Substitutions in a minibinder against succinate dehydrogenase assembly factor 2

The starting design is a 69-residue, three-helix minibinder that lays its long first helix across the target, mitochondrial succinate dehydrogenase assembly factor 2. All structures and binding outcomes described here are computed, not measured.

Target sequence: MKTRIPLPPWPERTDEPIDIKRRRLLYESRKRGMLENCILLSIFAKQYLNTMTYSQLQQYDRLINEPSNDWDIYYWATEAYPTPEVYQGEVMDLLKEFTKNRNHEQRLDAPSLEYLEEESK

Starting design: SSPEEEEELAYMAYMGKPDILRMFAKSVNDFMDRNGPDEPSESVIREVAKKFPGYDIDVFRRYIRKLLQ

Backbone model:
Amino acid sequence: MKTRIPLPPWPERTDEPIDIKRRRLLYESRKRGMLENCILLSIFAKQYLNTMTYSQLQQYDRLINEPSNDWDIYYWATEAYPTPEVYQGEVMDLLKEFTKNRNHEQRLDAPSLEYLEEESK
Amino acid sequence: SSPEEEEELAYMAYMGKPDILRMFAKSVNDFMDRNGPDEPSESVIREVAKKFPGYDIDVFRRYIRKLLQ
């Protein structure tokens, strides 16, 4: 029989400044219970958090902090399982595309043009 | 100080201690889900605590026991 630690509710953060939210989410992306998510989410967050709107940051916050099982996030991102309606949205779509492109890049040795797009900021 | 210590200190400066404690408890659950232990034993707590440098492990241990009460 597995003992599961009951967690307090994830706190509502009604007045969190956007810079603080980005820093918190970057940290939390790196601190996952499984290595696959540490890698995927930290690279995704490093690339996209600074350009997300507050609404998108809220979507990401829910996605990475509400699921009780971290494996589910990986299964949704790789499209091994369908994403529950509550997590569907533009951030989940972006994560799915990021995951697909990362797998494609690993197989095909991506050209430098992709890096130029990411540096154009 | 190492890059990991600098990141942890920055997080503590921006986030409250309750957020860190909750993340620790969640990380214990995640560790058990992946690796199979049925109990949040001392060895599980010690292993997960390695990801949270700068904290006294007794703080984490007491928090876990409080949540399990």

Early in that helix, binder Glu8 and Tyr11 meet a target helix at Tyr27. Further along, binder Arg22, Asn29 and Asp33 follow the target's N-terminal loop, and binder Arg34 reaches target Trp71. The binder's third helix contributes Ile64, Leu67 and Leu68, which gather around target Ile5.

Design 1. Following K26Y, predicted affinity decreases relative to the starting design, which remains the current lead. Binder Lys26, in the first helix, lies against target Leu7 and forms a salt bridge with target Asp70, despite the nearby positive charge of target Arg32. Tyrosine cannot form that bridge, a possible cause of the loss, but the variant cannot be placed reliably on the target.

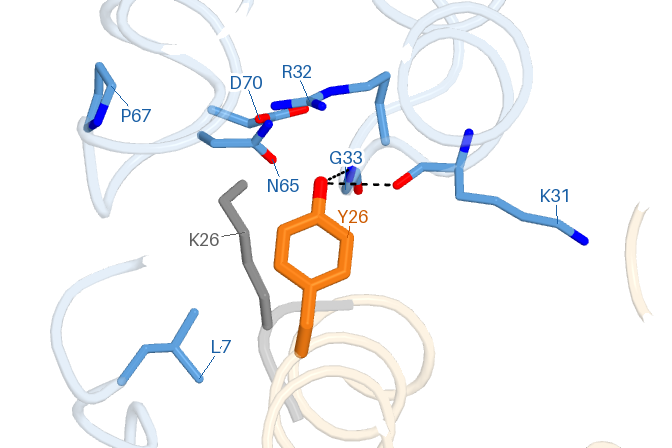
K26Y, with the old side chain in gray, the new one in orange and target residues, including Leu7, Arg32 and Asp70, in blue. Here and below, any dashes link polar atoms that lie close in one sampled model; the text follows the consensus of the predictions, so the two can differ.

Design 2. After K26Y+N29P, the binder shows a predicted loss in affinity, and the pair is dropped. Binder Asn29 normally hydrogen-bonds to the backbone of target Ile5. Proline lacks its side-chain amide and tends to disrupt helices, but its effect is unclear, since K26Y alone is already unfavorable and the placement is again uncertain.

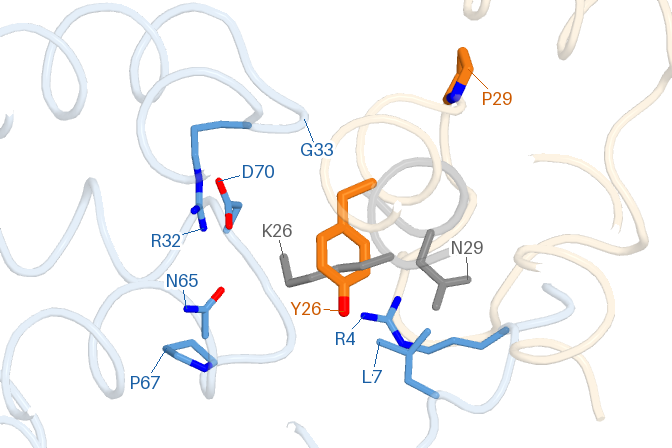
K26Y+N29P laid onto the earlier design's pose, near target Arg4, Leu7 and Asp70.

Design 3. M32A improves predicted binding and gives a new lead. This first-helix position hydrogen-bonds to target Lys2 through its backbone, which alanine does too, so the long methionine side chain appears dispensable. Binder Lys26 gains contact with target Ser68, but nothing at the substituted position explains the improvement.

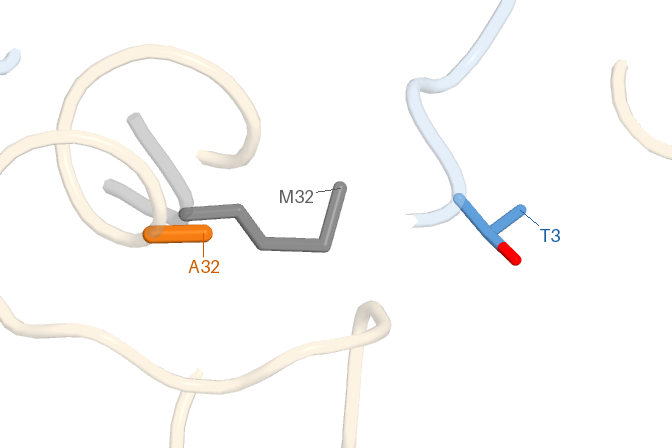
M32A beside target Thr3.

Design 4. The binder is altered by M15V. Its modelled grip tightens, and the substitution is kept. Valine rests against target Arg24 as methionine did, while binder Asp19 and Arg22 gain contact with target Pro11 and Pro9, respectively. The shorter side chain may let the first helix settle closer to this proline-rich loop.

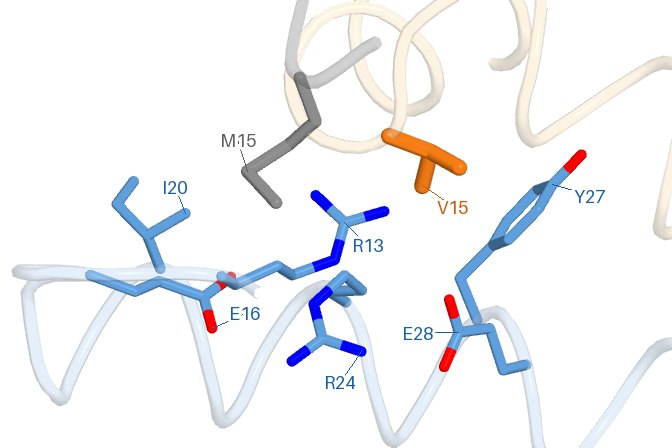
M15V among target Arg13, Ile20, Arg24 and Tyr27.

Design 5. Following K51M, the binder is predicted to bind about as strongly as before, and the current lead stands. This second-helix position retains its backbone hydrogen bond to target Lys31, and methionine adds packing against target Lys31 and Arg32. The extra contact brings no evident benefit.

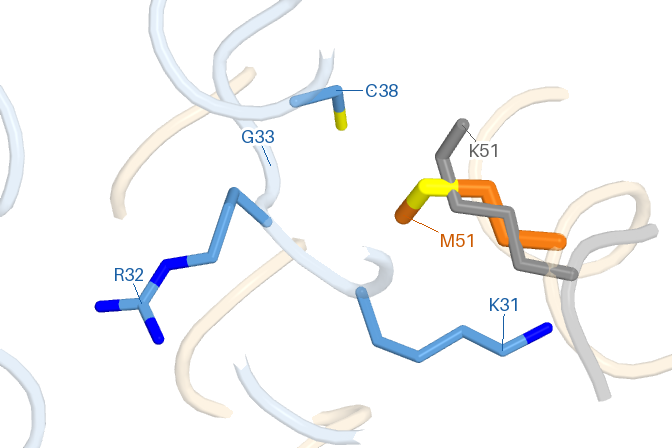
K51M near target Lys31, Arg32 and Gly33.

Design 6. With Y14L+P18E, computed binding goes up, and both are carried forward. Leucine covers target Ile20 and Arg23 as tyrosine did, while neither residue at binder position 18 makes a lasting target contact. Removing a proline may regularize the first helix, but the contacts do not explain the gain, and neither substitution is tested alone.

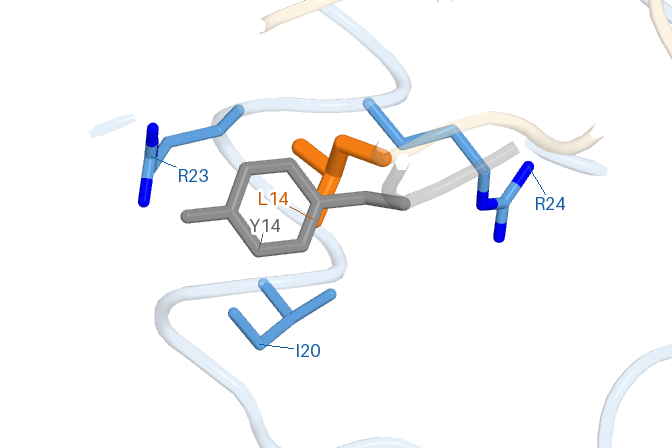
Y14L facing target Ile20, Arg23 and Arg24.

Design 7. Predicted affinity following R22V decreases against the current lead, so arginine stays. Binder Arg22 lies on target Trp10 and hydrogen-bonds to the backbone of target Pro8 and Asn65. Valine touches target Pro8 and Trp10 but forms neither bond, suggesting that nonpolar contact cannot replace this link between two target segments.

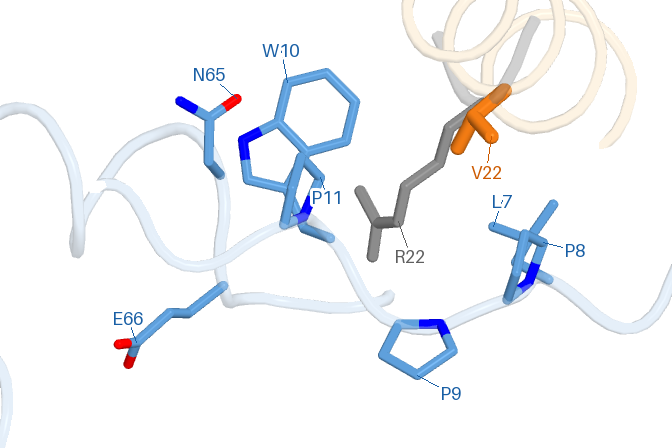
R22V near target Pro8, Trp10 and Asn65.

Design 8. After Y11R+R22Q, the binder shows a large predicted loss in affinity, and neither is kept. Binder Tyr11 contacts target Arg23 and Tyr27; arginine retains only the latter and brings its charge close to target Arg30. Binder Gln22 preserves the bond to target Pro8 but not that to Asn65. Repulsion and the missing bond may both contribute.

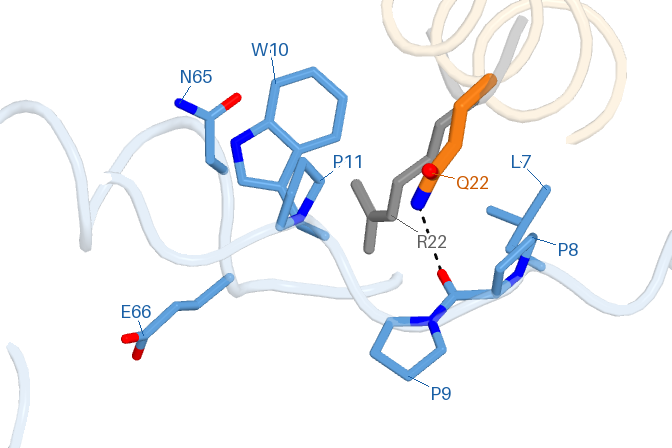
R22Q beside target Pro8, Trp10 and Asn65.

Design 9. R22G weakens predicted binding and is set aside. Glycine has no persistent target contact, giving up both the hydrogen bonds and the packing on target Trp10, and it may also destabilize the helix. Every replacement of binder Arg22 loses the bond to target Asn65, which suggests that arginine's reach matters.

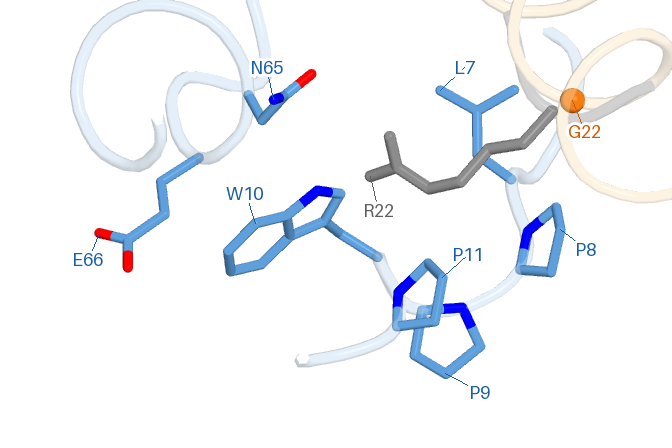
R22G with target Pro8, Trp10 and Asn65.

Design 10. The binder is altered by E8D+Y63N. Its modelled grip loosens greatly, and the current lead stands. The shorter binder Asp8 keeps the salt bridges to target Arg30 and Lys31 but loses the hydrogen bond to target Tyr27. In the third helix, binder Tyr63 only grazes target Pro8, and asparagine there makes no consistent contact. The lost bond or poorer packing within the binder could be responsible.

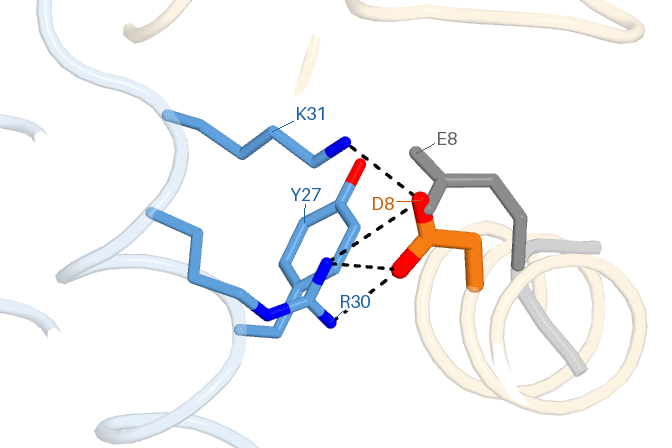
E8D facing target Tyr27, Arg30 and Lys31.

Design 11. Following N29F, the binder is predicted to bind far more weakly, so asparagine is retained. Phenylalanine still touches target Ile5, but loses the hydrogen bond to its backbone and the contact with target Arg4. The exposed backbone of this loop probably needs a polar partner, which a phenyl ring cannot supply.

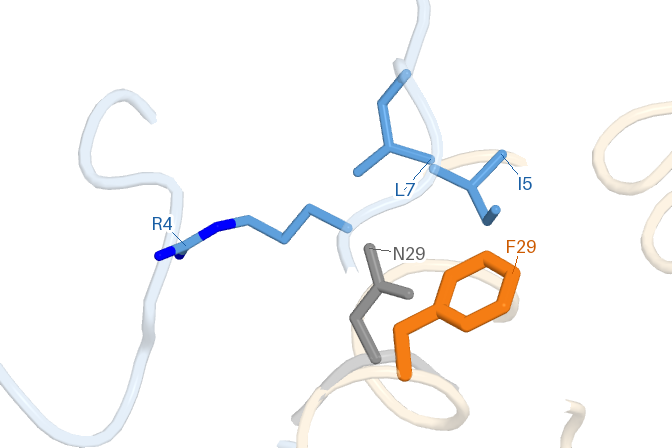
N29F near target Arg4, Ile5 and Leu7.

Design 12. With N29K+R34E, computed binding goes down sharply, and the pair is discarded. Binder Lys29 bonds to the backbone of target Ser68 instead of Ile5. Binder Glu34 stays against target Trp71, but the charge reversal removes a salt bridge with target Glu36. Binder Asp33 also loses its bridge to target Arg4, consistent with a looser hold on the N-terminal loop, although the two substitutions' effects cannot be separated.

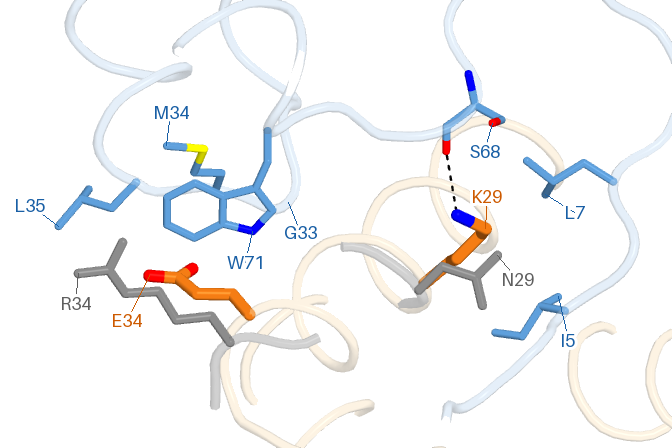
N29K+R34E among target Ile5, Ser68 and Trp71.

Design 13. Predicted affinity following P37L increases, and this design becomes the current lead. Binder Pro37, in the loop after the first helix, has no stable target contact, whereas Leu37 and its neighbor Asp38 both hydrogen-bond to target Arg4 through their backbones. The benefit may therefore come from freeing the backbone of proline's constraints more than from the leucine side chain.

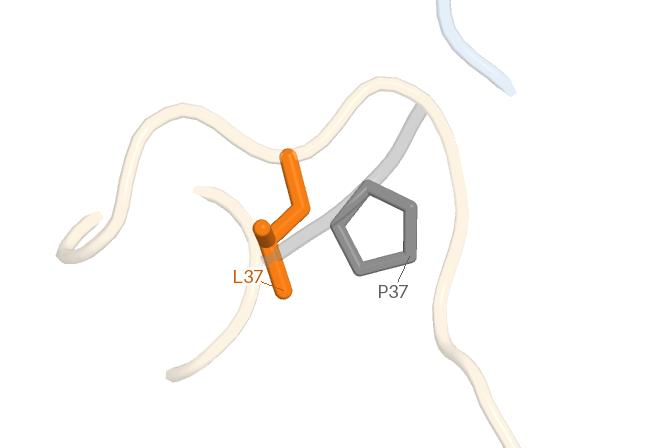
P37L, with no target residue close enough to be drawn.

Design 14. After I64L, predicted affinity is about level with the current lead, which keeps isoleucine. Both isomers rest against target Ile5 from the third helix, so this hydrophobic contact seems to tolerate either shape. Elsewhere, contacts gained with target Tyr27 may offset hydrogen bonds lost with target Arg4.

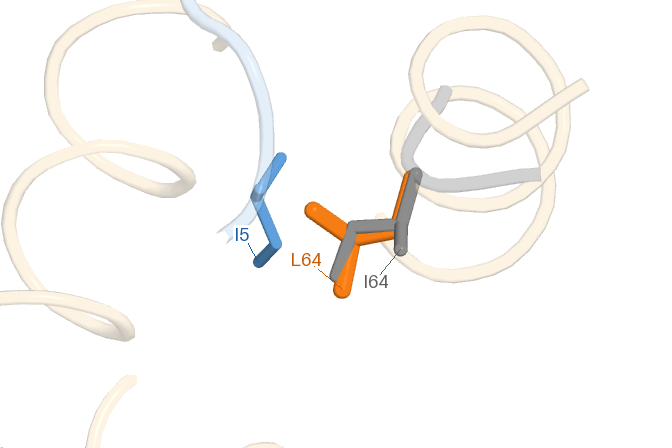
I64L beside target Ile5.

Design 15. D30N has no appreciable effect on predicted binding and is not adopted. Binder Asp30 hydrogen-bonds to the backbone of target Asp70 despite their shared negative charge. Asparagine keeps that bond, removes the repulsion and adds a bond to the backbone of target Arg32. Binder Lys51 loses its own bond to that residue, perhaps cancelling the benefit.

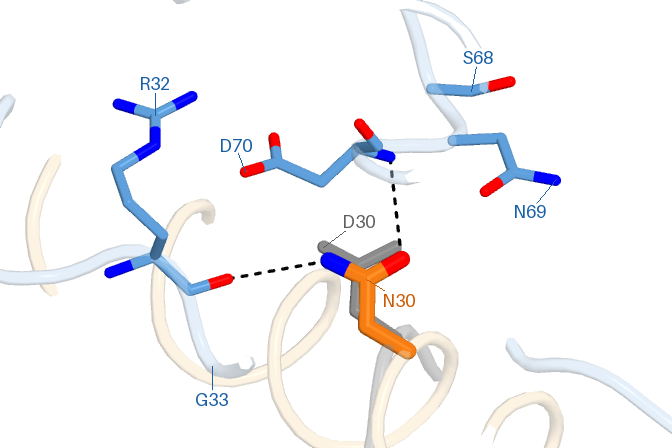
D30N near target Arg32, Gly33 and Asp70.

Design 16. The binder is altered by G16I+K51M. Its modelled grip tightens, and both are kept. Binder Gly16 has no regular target contact, whereas isoleucine lies against target Arg24 and Tyr27. Binder Met51 exchanges hydrogen bonds with target Lys31 and Arg32 for packing against target Gly33, Met34 and Leu35. The whole binder shifts, its Glu8 leaving target Tyr27 and its Tyr11 and Met12 meeting target Ile20. K51M alone was neutral in an earlier lead, so the gain plausibly depends on Ile16 or on the combination.

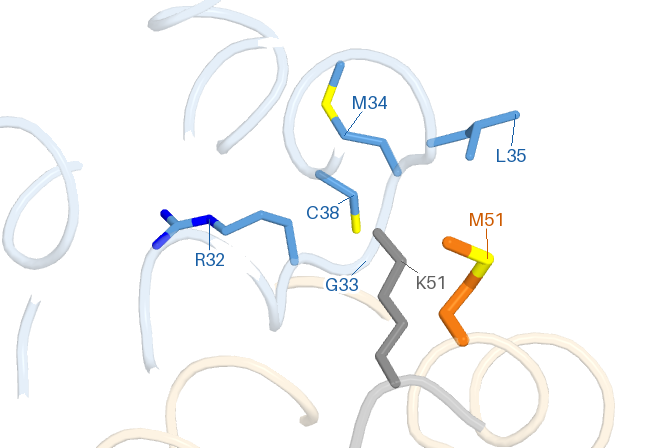
K51M near target Gly33, Met34 and Leu35, with the old binder laid onto the new pose.

Design 17. Following N29F in this background, the binder is predicted to bind far more weakly, and the current lead stands. As in design 11, the ring touches target Ile5 but forfeits the backbone hydrogen bond and the contact with target Arg4. The preference for asparagine appears to survive the change in pose.

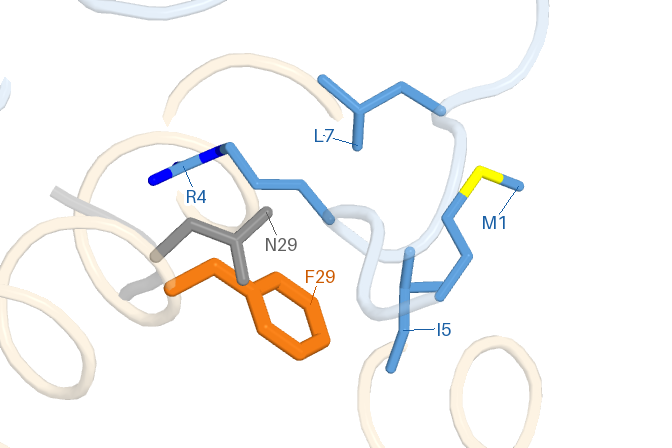
N29F with target Met1, Arg4, Ile5 and Leu7.

The best overall is design 16, carrying Y14L+M15V+G16I+P18E+M32A+P37L+K51M. It is predicted to bind far better than the starting design, and its interface is modelled with confidence.

Final design: SSPEEEEELAYMALVIKEDILRMFAKSVNDFADRNGLDEPSESVIREVAKMFPGYDIDVFRRYIRKLLQ

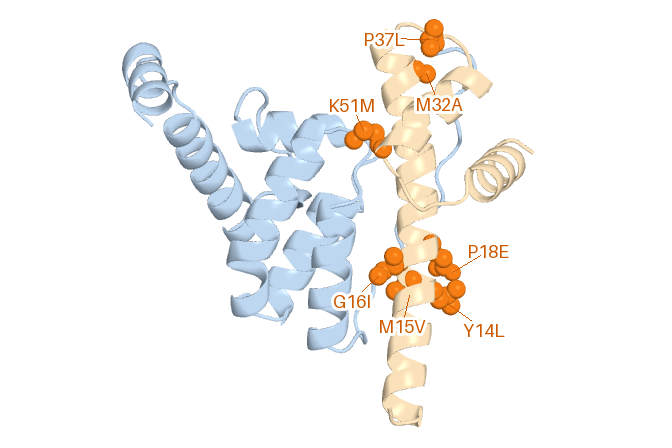
The final complex, with the target in pale blue, the binder in pale orange and side chains that differ from the start as orange spheres.

Against this target, the predictions favor a long helix whose polar side chains engage exposed backbone. Binder position 29 is best served by asparagine, bonding to target Ile5, and position 22 by arginine, linking target Pro8 and Asn65 beside Trp10. Lysine is preferred to tyrosine at binder position 26, where it finally bonds to the backbone of target Asn65 and Pro67.

Nonpolar contacts flank this polar center. Binder Val28, Pro40, Ile64, Leu67 and Leu68 enclose target Ile5, with leucine also acceptable at 64. Binder Val15 suits the surface around target Arg24, and binder Ile16 and Met51 are favored together, against target Tyr27 and Met34, respectively. Alanine at binder position 32, leucine at 37 and the Leu14 and Glu18 pair are also favored. The predictions argue against shortening binder Arg22 or placing an aromatic ring at 26 or 29. On the weaker evidence of paired substitutions, they also disfavor a positive charge at binder position 11, a negative one at 34, and E8D+Y63N.